# Side-chain replacements in a nanobody designed against a RelE/ParE family toxin

The target is a type II toxin-antitoxin system RelE/ParE family toxin from Bacteroidota.

Target sequence: MALKIEWTANAIEDYKQVVDYLLKEWPLKVAADFVNNLEERVDNLNSFPNIGMASLKDPSIRSIVITKHNKLYYRNSPGKIEILGIFDTRQSPGKNKYD

Starting nanobody, numbered sequentially along the chain: QVQLQESGGGLVQAGGSLRLSCAGSGRTDDISIVAWFRQAPGKEREFVSSISLRTGVIVYRDSVKGRFTIARDNAANAVYLQMNSLKPEDTAVYYCAANDRRDNTFYWGQGTQVTVSS

Structure prediction before any mutation:
Amino acid sequence: MALKIEWTANAIEDYKQVVDYLLKEWPLKVAADFVNNLEERVDNLNSFPNIGMASLKDPSIRSIVITKHNKLYYRNSPGKIEILGIFDTRQSPGKNKYD
Amino acid sequence: QVQLQESGGGLVQAGGSLRLSCAGSGRTDDISIVAWFRQAPGKEREFVSSISLRTGVIVYRDSVKGRFTIARDNAANAVYLQMNSLKPEDTAVYYCAANDRRDNTFYWGQGTQVTVSS
């Protein structure tokens, strides 16, 4: 029943970059809120692996909103969820390799 | 409601190692993130490393990556920071911080001094 949730190296780096930015530019509580919300949304994927919006480029890739500025991208595969990256939605759509 | 106690600081020569411990007591069930910060005299507090207690995801500041290792010991209700290949620029007071996810409350330890001599 439980899915294995795996983080790619790219996703970990994206996570670190968002946290580093928030710690530099925002109160500590904002960085913690981001982490807590992200982890709650990731946990919910165990129960609702198809809740995210499917990518037009690759239907196995889905996205969920974490904050108004960030989407998390994941692949739903048999027996696992693979966290692929976190994209800042204010960037040019051409830089988003998943949409 | 949560108390944090750091230990393991001290004086060490460059290239040496220290292991810091952050032991938690009180109501820790909703602690989701444990992080290490450090502050050198005259400088701003800076992030060092964090571990999510829910997912196990670990983040390191670039300057310590490959030298420091954060780990959780559930049996001891503690988080460790193993610091290897220490440099004089690692000299600082190291603080443990924990976040309670229910109300976004931060708990801080008192800090432990790490001094790295040439």
């Amino acid at each position: 029943m439980a899915l294995k949730i795996e983080w790619t190296a790219n996703a970990i780096e994206d996570y670190k970059q968002v946290v580093d930015y928030l710690l530099k530019e925002w109160p500590l509580k904002v960085a913690a809120d981001f982490v807590n919300n992200l982890e709650e949304r990731v946990d919910n994927l165990n129960s609702f692996p198809n809740i995210g919006m499917a990518s037009l480029k690759d239907p196995s890739i889905r996205s969920i909103v974490i904050t108004k500025h960030n989407k998390l991208y994941y692949r739903n595969s048999p027996g696992k969820i693979e966290i692929l990256g976190i994209f800042d939605t204010r960037q040019s759509p051409g830089k988003n390799k998943y949409d | 409601q949560v108390q944090l106690q750091e230990s393991g600081g001290g004086l060490v020569q460059a290239g040496g190692s220290l292991r810091l411990s952050c032991a938690g007591s009180g109501r820790t069930d909703d602690i989701s993130i444990v992080a290490w910060f450090r502050q050198a005299p005259g400088k701003e507090r800076e992030f060092v490393s964090s571990i999510s207690l829910r997912t196990g995801v670990i983040v390191y500041r670039d300057s310590v990556k490959g030298r420091f290792t954060i780990a959780r010991d559930n049996a001891a209700n503690a988080v460790y920071l193993q610091m290897n290949s220490l440099k004089p620029e690692d000299t600082a007071v190291y603080y443990c911080a924990a976040n309670d996810r229910r109300d976004n409350t931060f708990y801080w330890g008192q800090g432990t001094q790490v001094t790295v001599s040439s």

Everything said here about structures and binding outcomes comes from computational prediction, not measurement.

## Round 1: I33L/R54W

I33L/R54W scores below the starting design, which remains the parent. In the parent, Ile33 of CDR1 rests against the target's Ala32 and Val35, and Arg54 of CDR2 forms a salt bridge with the target's Asp43. Tryptophan cannot supply that charge, and leucine branches differently from isoleucine. Either could matter, but the variant has no reliable pose to inspect.

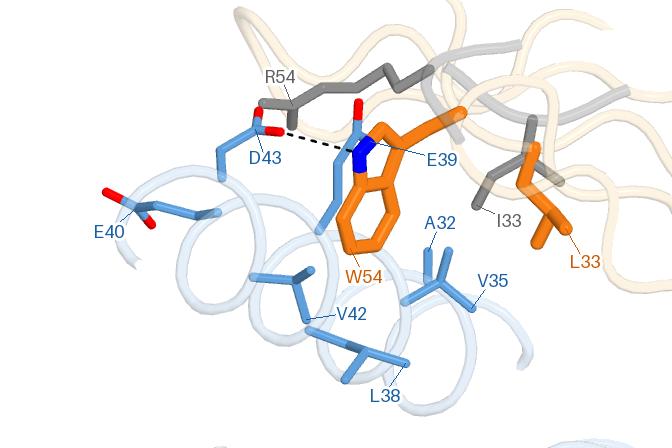
I33L/R54W near target Ala32, Val35 and Asp43, with old side chains in gray, new ones in orange and target residues in blue. These views use one predicted model apiece and draw its polar contacts as dashes; the text counts only contacts that most of the models share.

## Round 2: R54H/V59Y

The calculation strongly disfavors R54H/V59Y, and the binder's placement becomes uncertain. Histidine is shorter than arginine and mostly neutral, so it is a poor substitute opposite the target's Asp43. Also in CDR2, tyrosine puts a large ring where Val59 lay against the target's Lys16. Lost charge and crowding are both plausible causes.

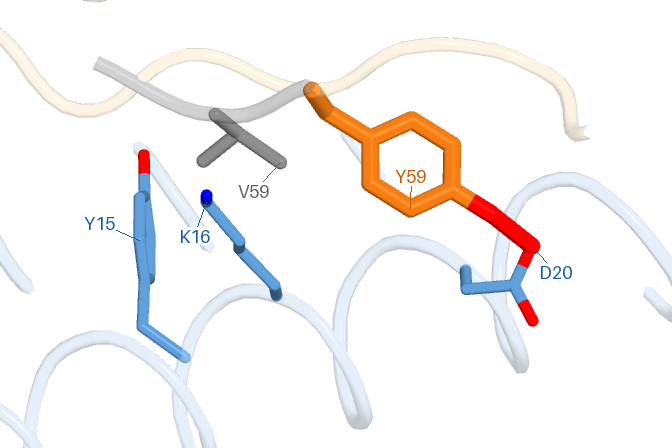
V59Y beside target Tyr15, Lys16 and Asp20.

## Round 3: T55N/R101Y

T55N/R101Y scores far below the parent. Thr55 in CDR2 had been touching the target's Glu39, and Arg101 in CDR3 the target's Asn36. The pair of replacements removes a branched side chain and a positive charge near an acidic part of the target. With no dependable model of the complex, their effects cannot be separated.

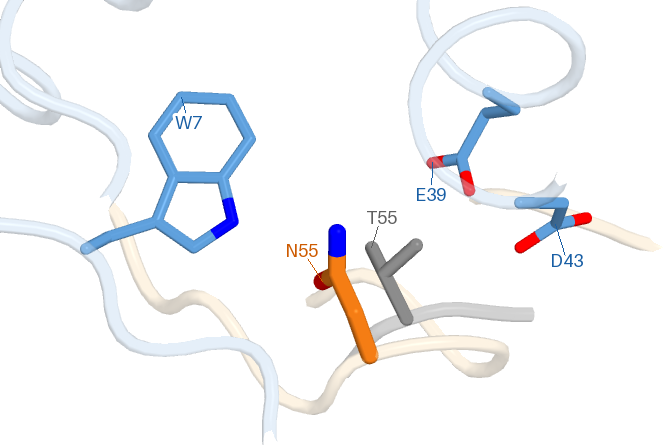
T55N with target Trp7, Glu39 and Asp43.

## Round 4: S52W

S52W is disfavored by the calculation. Ser52 in CDR2 hydrogen bonds to the target's Glu39, whereas the tryptophan leans on the target's Val35 and the binder shifts. Binder Arg54 gains a salt bridge to Glu39, Val57 reaches the target's Lys16, and Val59 moves from Lys16 to Asp20. Meanwhile, binder Ile33 leaves the target's Ala32, and Asn104 loses its hydrogen bond to the backbone of the target's Lys29. The ring seems to fit only by displacing the rest of the interface.

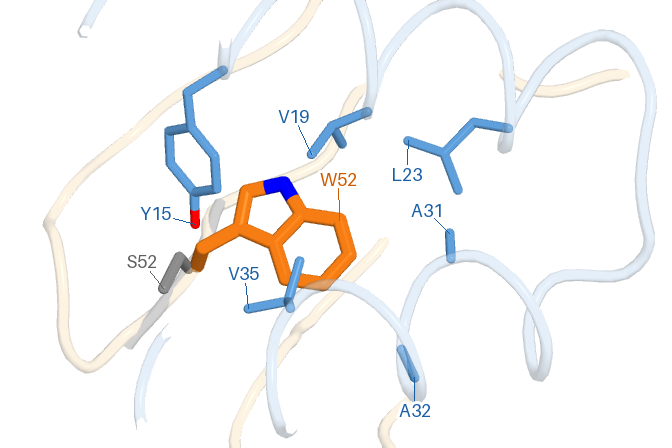
S52W near target Tyr15, Val19 and Val35, with the earlier binder laid onto the variant's pose.

## Round 5: R101N/N104L

With R101N/N104L, the design scores well below the parent and has no trustworthy pose. Both positions are in CDR3. Asparagine lacks the reach and charge of Arg101, which lay against the target's Asn36. Leucine has no polar side-chain group to take over from Asn104, which both touches the target's Lys29 and hydrogen bonds to its backbone.

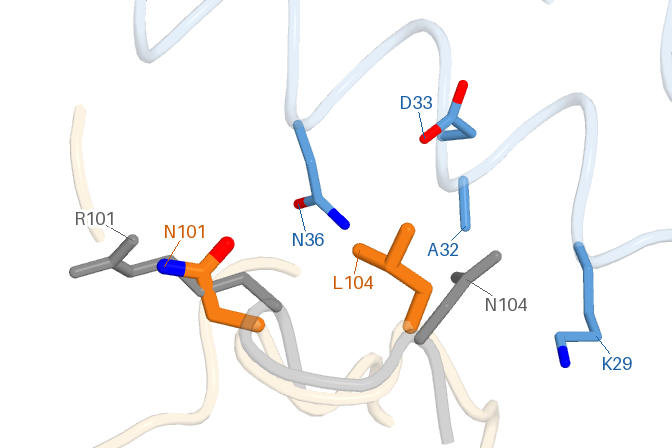
R101N/N104L near target Lys29, Asp33 and Asn36, with the variant laid onto the earlier pose.

## Round 6: V59Q/N104K

V59Q/N104K is heavily disfavored. Glutamine replaces a compact hydrophobic contact on the target's Lys16 with a flexible polar side chain. Lysine at binder position 104 brings extra length and a positive charge next to the target's Lys29. Repulsion is possible, though the predicted complex is too uncertain to show it.

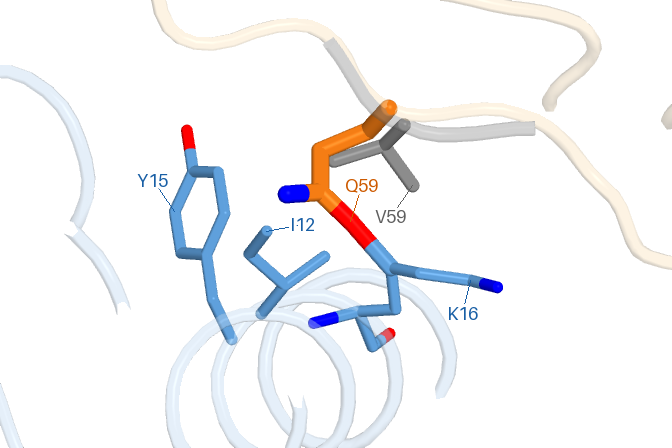
V59Q alongside target Ile12, Tyr15 and Lys16.

## Round 7: R54I/N99L

R54I/N99L also lands far below the parent, without a reliable binding pose. Two polar links are at stake: Arg54 to the target's Asp43, and the hydrogen bond from Asn99 in CDR3 to the target's Asn36. Hydrocarbon side chains can make neither, and may leave those target groups without partners.

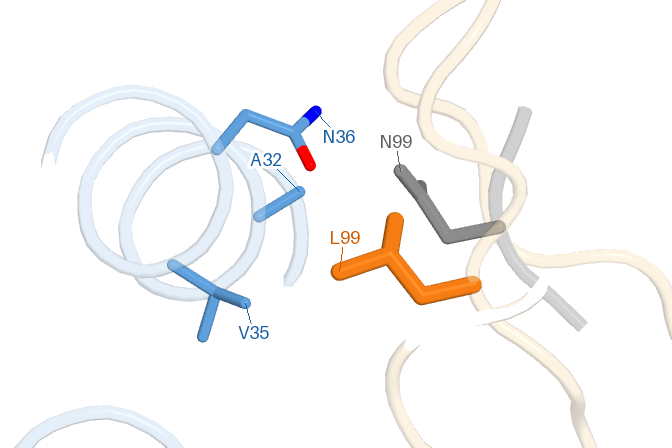
N99L next to target Ala32, Val35 and Asn36.

## Round 8: N104Q

The calculation strongly disfavors N104Q, and no longer places the binder with confidence. Glutamine keeps the amide that Asn104 offers to the backbone of the target's Lys29, but holds it one methylene farther out. Such a large effect from a single conservative replacement suggests that this CDR3 position has little room for extra length, or that the loop's shape is sensitive to it.

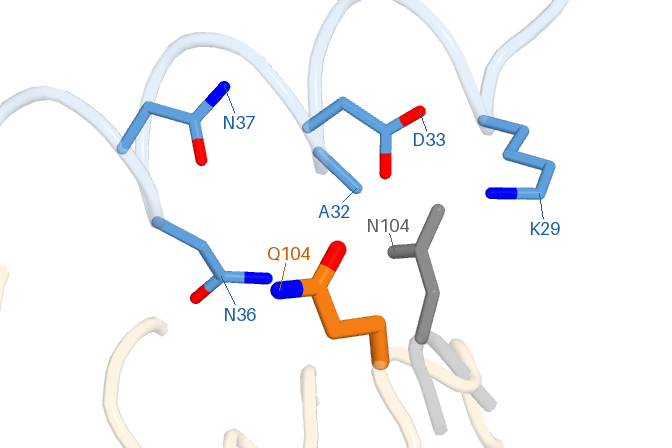
N104Q near target Lys29, Ala32, Asp33 and Asn36.

## Round 9: N104H/F106W

N104H/F106W scores far below the parent. In CDR3, Phe106 lies across the target's Leu28, Lys29 and Ala32, close to where Asn104 meets Lys29. Both replacements add bulk over this short stretch, so crowding is a reasonable guess, although there is no convincing pose to confirm it.

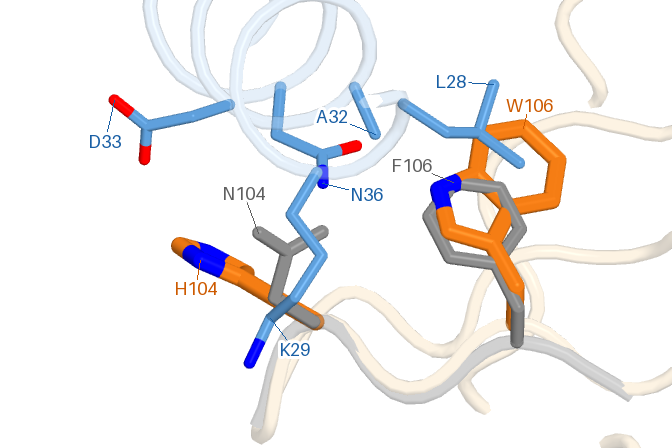
N104H/F106W near target Leu28, Lys29 and Ala32, with the variant laid onto the earlier pose.

## Round 10: S32L

S32L is strongly disfavored by the calculation, leaving the starting design as the parent. Ser32 in CDR1 hydrogen bonds to the target's Asn36. Leucine removes the hydroxyl and needs more space, and the binder's placement becomes unreliable. Since nothing else changes, a small polar residue appears to suit this spot.

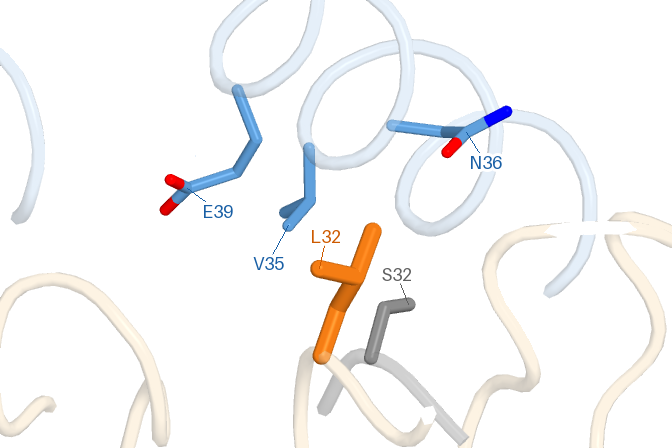
S32L with target Val35, Asn36 and Glu39.

## Round 11: V57W/I58T

V57W/I58T scores above the parent and takes its place. Val57 in CDR2 reached only the target's Tyr15, while tryptophan also covers the target's Trp7 and Ile12, a hydrophobic patch where a strand meets a helix. Ile58 had no steady contact, and Thr58 merely grazes the target's Lys16, which binder Val59 now leaves. The wider hydrophobic coverage is a plausible explanation, but neither replacement is tested alone.

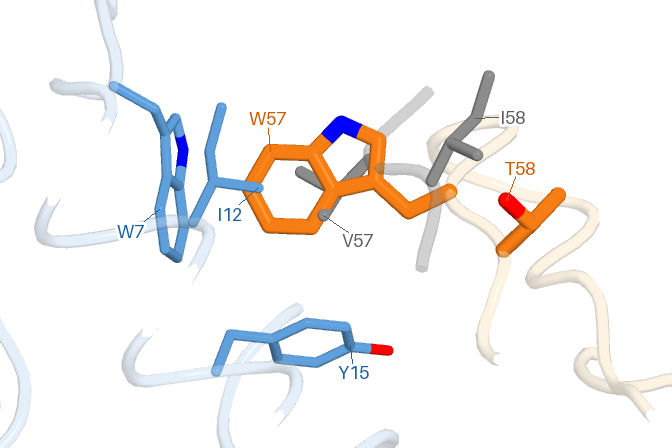
V57W/I58T near target Trp7, Ile12 and Tyr15.

## Round 12: S52W/T55F

On the new parent, S52W/T55F is disfavored by a wide margin. Both old side chains hydrogen bonded to the target's Glu39. Now Trp52 sits on the target's Tyr15 and Val35, Phe55 sits on its Trp7, Ile12 and Tyr15, and the pose shifts.

Binder Trp57 loses Trp7 and picks up the target's Lys16, while Arg54 trades the target's Asp43 for Glu39. In the framework, Phe47 leaves the target's Leu23, and Lys65 approaches the like charge of the target's Lys24. Three large CDR2 rings may be competing for the same surface.

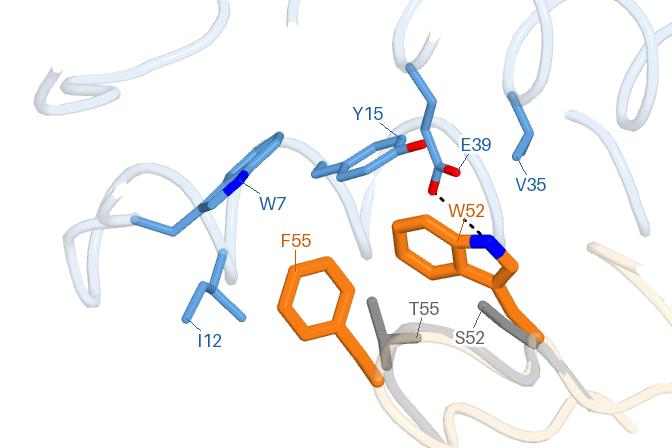
S52W/T55F near target Trp7, Tyr15, Val35 and Glu39, with the earlier binder laid onto the variant's pose.

## Round 13: S52A/V59A

S52A/V59A scores below the parent. Ala52 cannot hydrogen bond to the target's Glu39, and Ala59 only brushes the target's Val19, against which Val59 was packed. Binder Thr55 also lets go of Glu39, and Ile33 leaves the target's Val35. New contacts from binder Asn99 to the target's Ala32 and from Arg101 to Glu39 apparently do not make up for the looser fit.

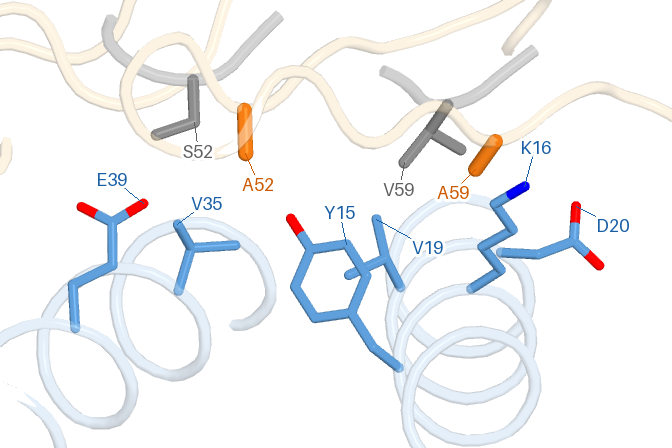
S52A/V59A with target Tyr15, Val19, Val35 and Glu39.

## Round 14: S52W

Made alone on the V57W/I58T parent, S52W is strongly disfavored. Serine's hydrogen bond to the target's Glu39 is given up, and this time no credible pose emerges. Together with round 4, this suggests that position 52 is too confined for tryptophan. It also shows that S52W can cause a drop like that of round 12 without T55F.

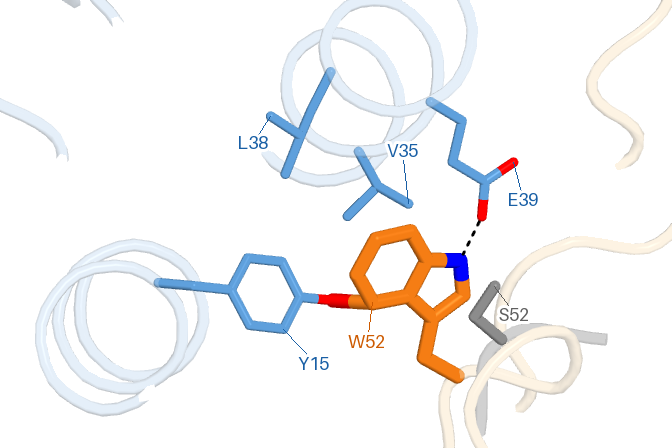
S52W beside target Tyr15, Val35, Leu38 and Glu39.

## Round 15: I33L/S52W

I33L/S52W falls far below the parent. Trp52 exchanges serine's hydrogen bond for contact with the target's Val19 and Val35. Leu33 only skims the target's Leu28 and Ala32, where isoleucine sat firmly on Ala32 and Val35.

Binder Thr55 loses the target's Glu39, and Asn104 loses its bond to the target's Lys29 backbone. Binder Arg101 gains the target's Asn36 and Glu39, and Asn99 gains Ala32, but these additions do not rescue a design carrying Trp52.

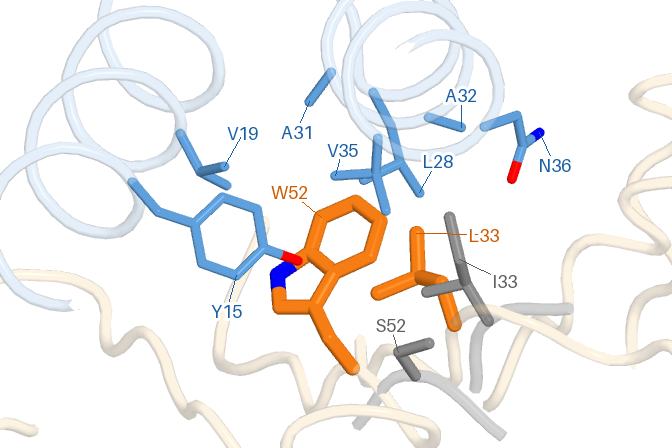
I33L/S52W near target Val19, Leu28, Ala32 and Val35.

## Round 16: W57I

The calculation favors W57I, which becomes the parent. Isoleucine keeps tryptophan's contacts with the target's Trp7, Ile12 and Tyr15 and adds Lys16. Elsewhere, binder Arg101 settles against the target's Asn36. The patch evidently does not need an aromatic ring at position 57, and a branched aliphatic side chain may fit it more snugly.

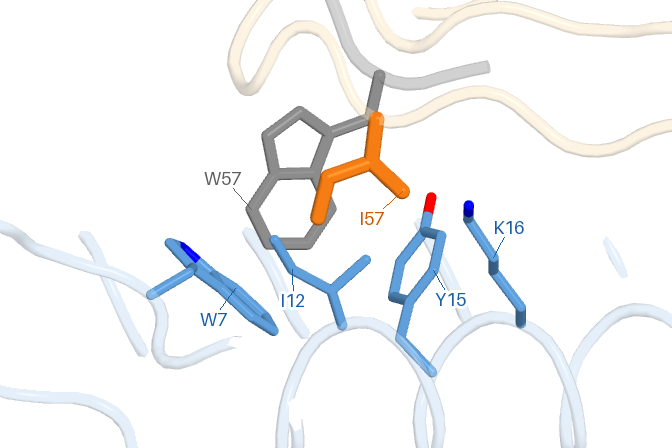
W57I with target Trp7, Ile12, Tyr15 and Lys16.

## Round 17: S32P/N99T

S32P/N99T scores far below this parent, with no well-defined pose. Binder Ser32 and Asn99 both hydrogen bond to the target's Asn36. Proline removes the hydroxyl and constrains the CDR1 backbone, while threonine has less reach than asparagine. Disturbing both partners of Asn36 may explain the drop.

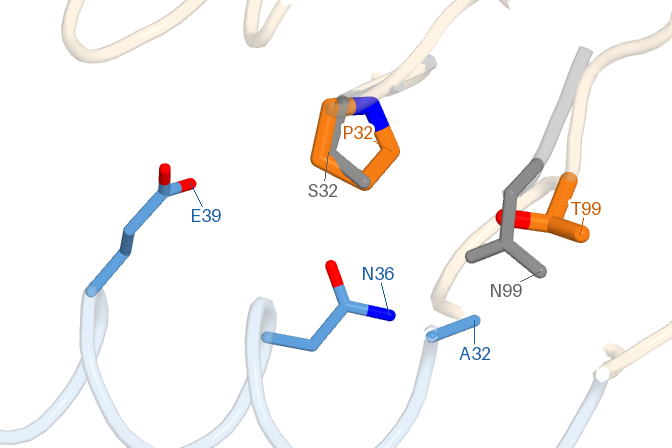
S32P/N99T near target Ala32, Asn36 and Glu39, with the variant laid onto the earlier pose.

## Round 18: T55F/N104G

T55F/N104G is favored by the calculation and is carried forward. Thr55 touched the target's Trp7 and Glu39 and hydrogen bonded to the latter. Phenylalanine gives up that bond but spreads across Trp7, Leu38, Glu39 and Val42. Unlike in round 12, its binder neighbors are Ser52 and Ile57, which probably leave it more room. Gly104 abandons the target's Lys29 and only lightly touches its Ala32 and Asn36.

Binder Phe47 gains the target's Lys24, Val59 gains Asp20 and Asn99 gains Ala32, while binder Asp62 moves away from the like-charged Asp20. Binder Ile33 loses Ala32, and Ser52 loses its hydrogen bond to Glu39. Broader hydrophobic contact and a less crowded CDR3 could both contribute, and this round cannot divide the credit.

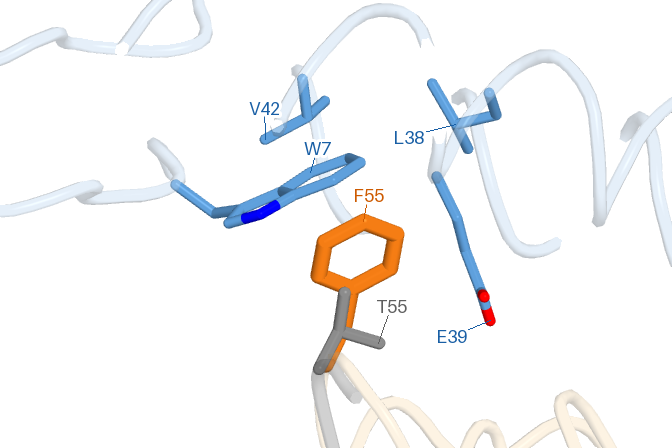
T55F against target Trp7, Leu38, Glu39 and Val42.

## The resulting design and what the target wants

The best design carries T55F/V57I/I58T/N104G. It scores far above the start, and its interface is predicted with confidence.

Final sequence: QVQLQESGGGLVQAGGSLRLSCAGSGRTDDISIVAWFRQAPGKEREFVSSISLRFGITVYRDSVKGRFTIARDNAANAVYLQMNSLKPEDTAVYYCAANDRRDGTFYWGQGTQVTVSS

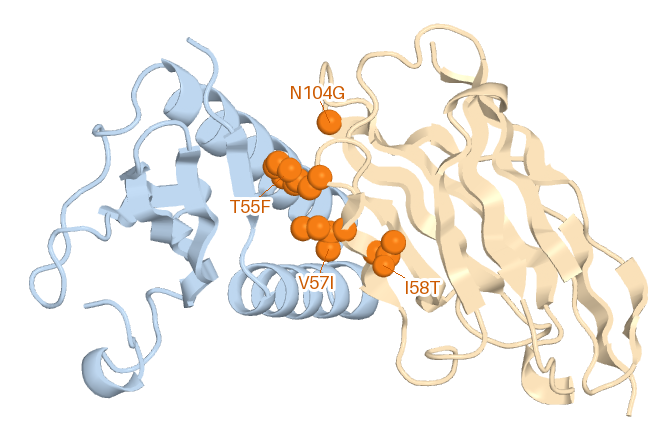
The final complex, with the target in pale blue, the binder in pale orange and the side chains that differ from the start as orange spheres.

The predictions favor hydrophobic CDR2 side chains around the target's Trp7. Isoleucine is the preferred residue of those tried at binder position 57, covering the target's Trp7, Ile12, Tyr15 and Lys16. Phe55, accepted together with Gly104, extends the coverage to the target's Leu38 and Val42. Binder Val59 continues along the target's helix from Tyr15 to Asp20. At the other side of the interface, binder Ile33 meets the target's Val35, the rings of Phe37, Phe106 and Trp108 gather on its Leu28, and Phe47 lies on its Leu23 and Lys24.

The favored designs also keep polar partners for the target's polar residues. Binder Ser32 and Asn99 hydrogen bond to the target's Asn36, and in the final model Arg54 and Arg101 form salt bridges with its Asp43 and Glu39, respectively. Every variant that replaces one of these binder residues scores below its parent, although only Ser32 is tested alone.

The predictions argue against tryptophan at binder position 52, leucine at 32 and side chains larger than asparagine at 104. The hydrogen bonds from positions 52 and 104 are both absent in the best design, so staying small may matter more there than keeping those bonds.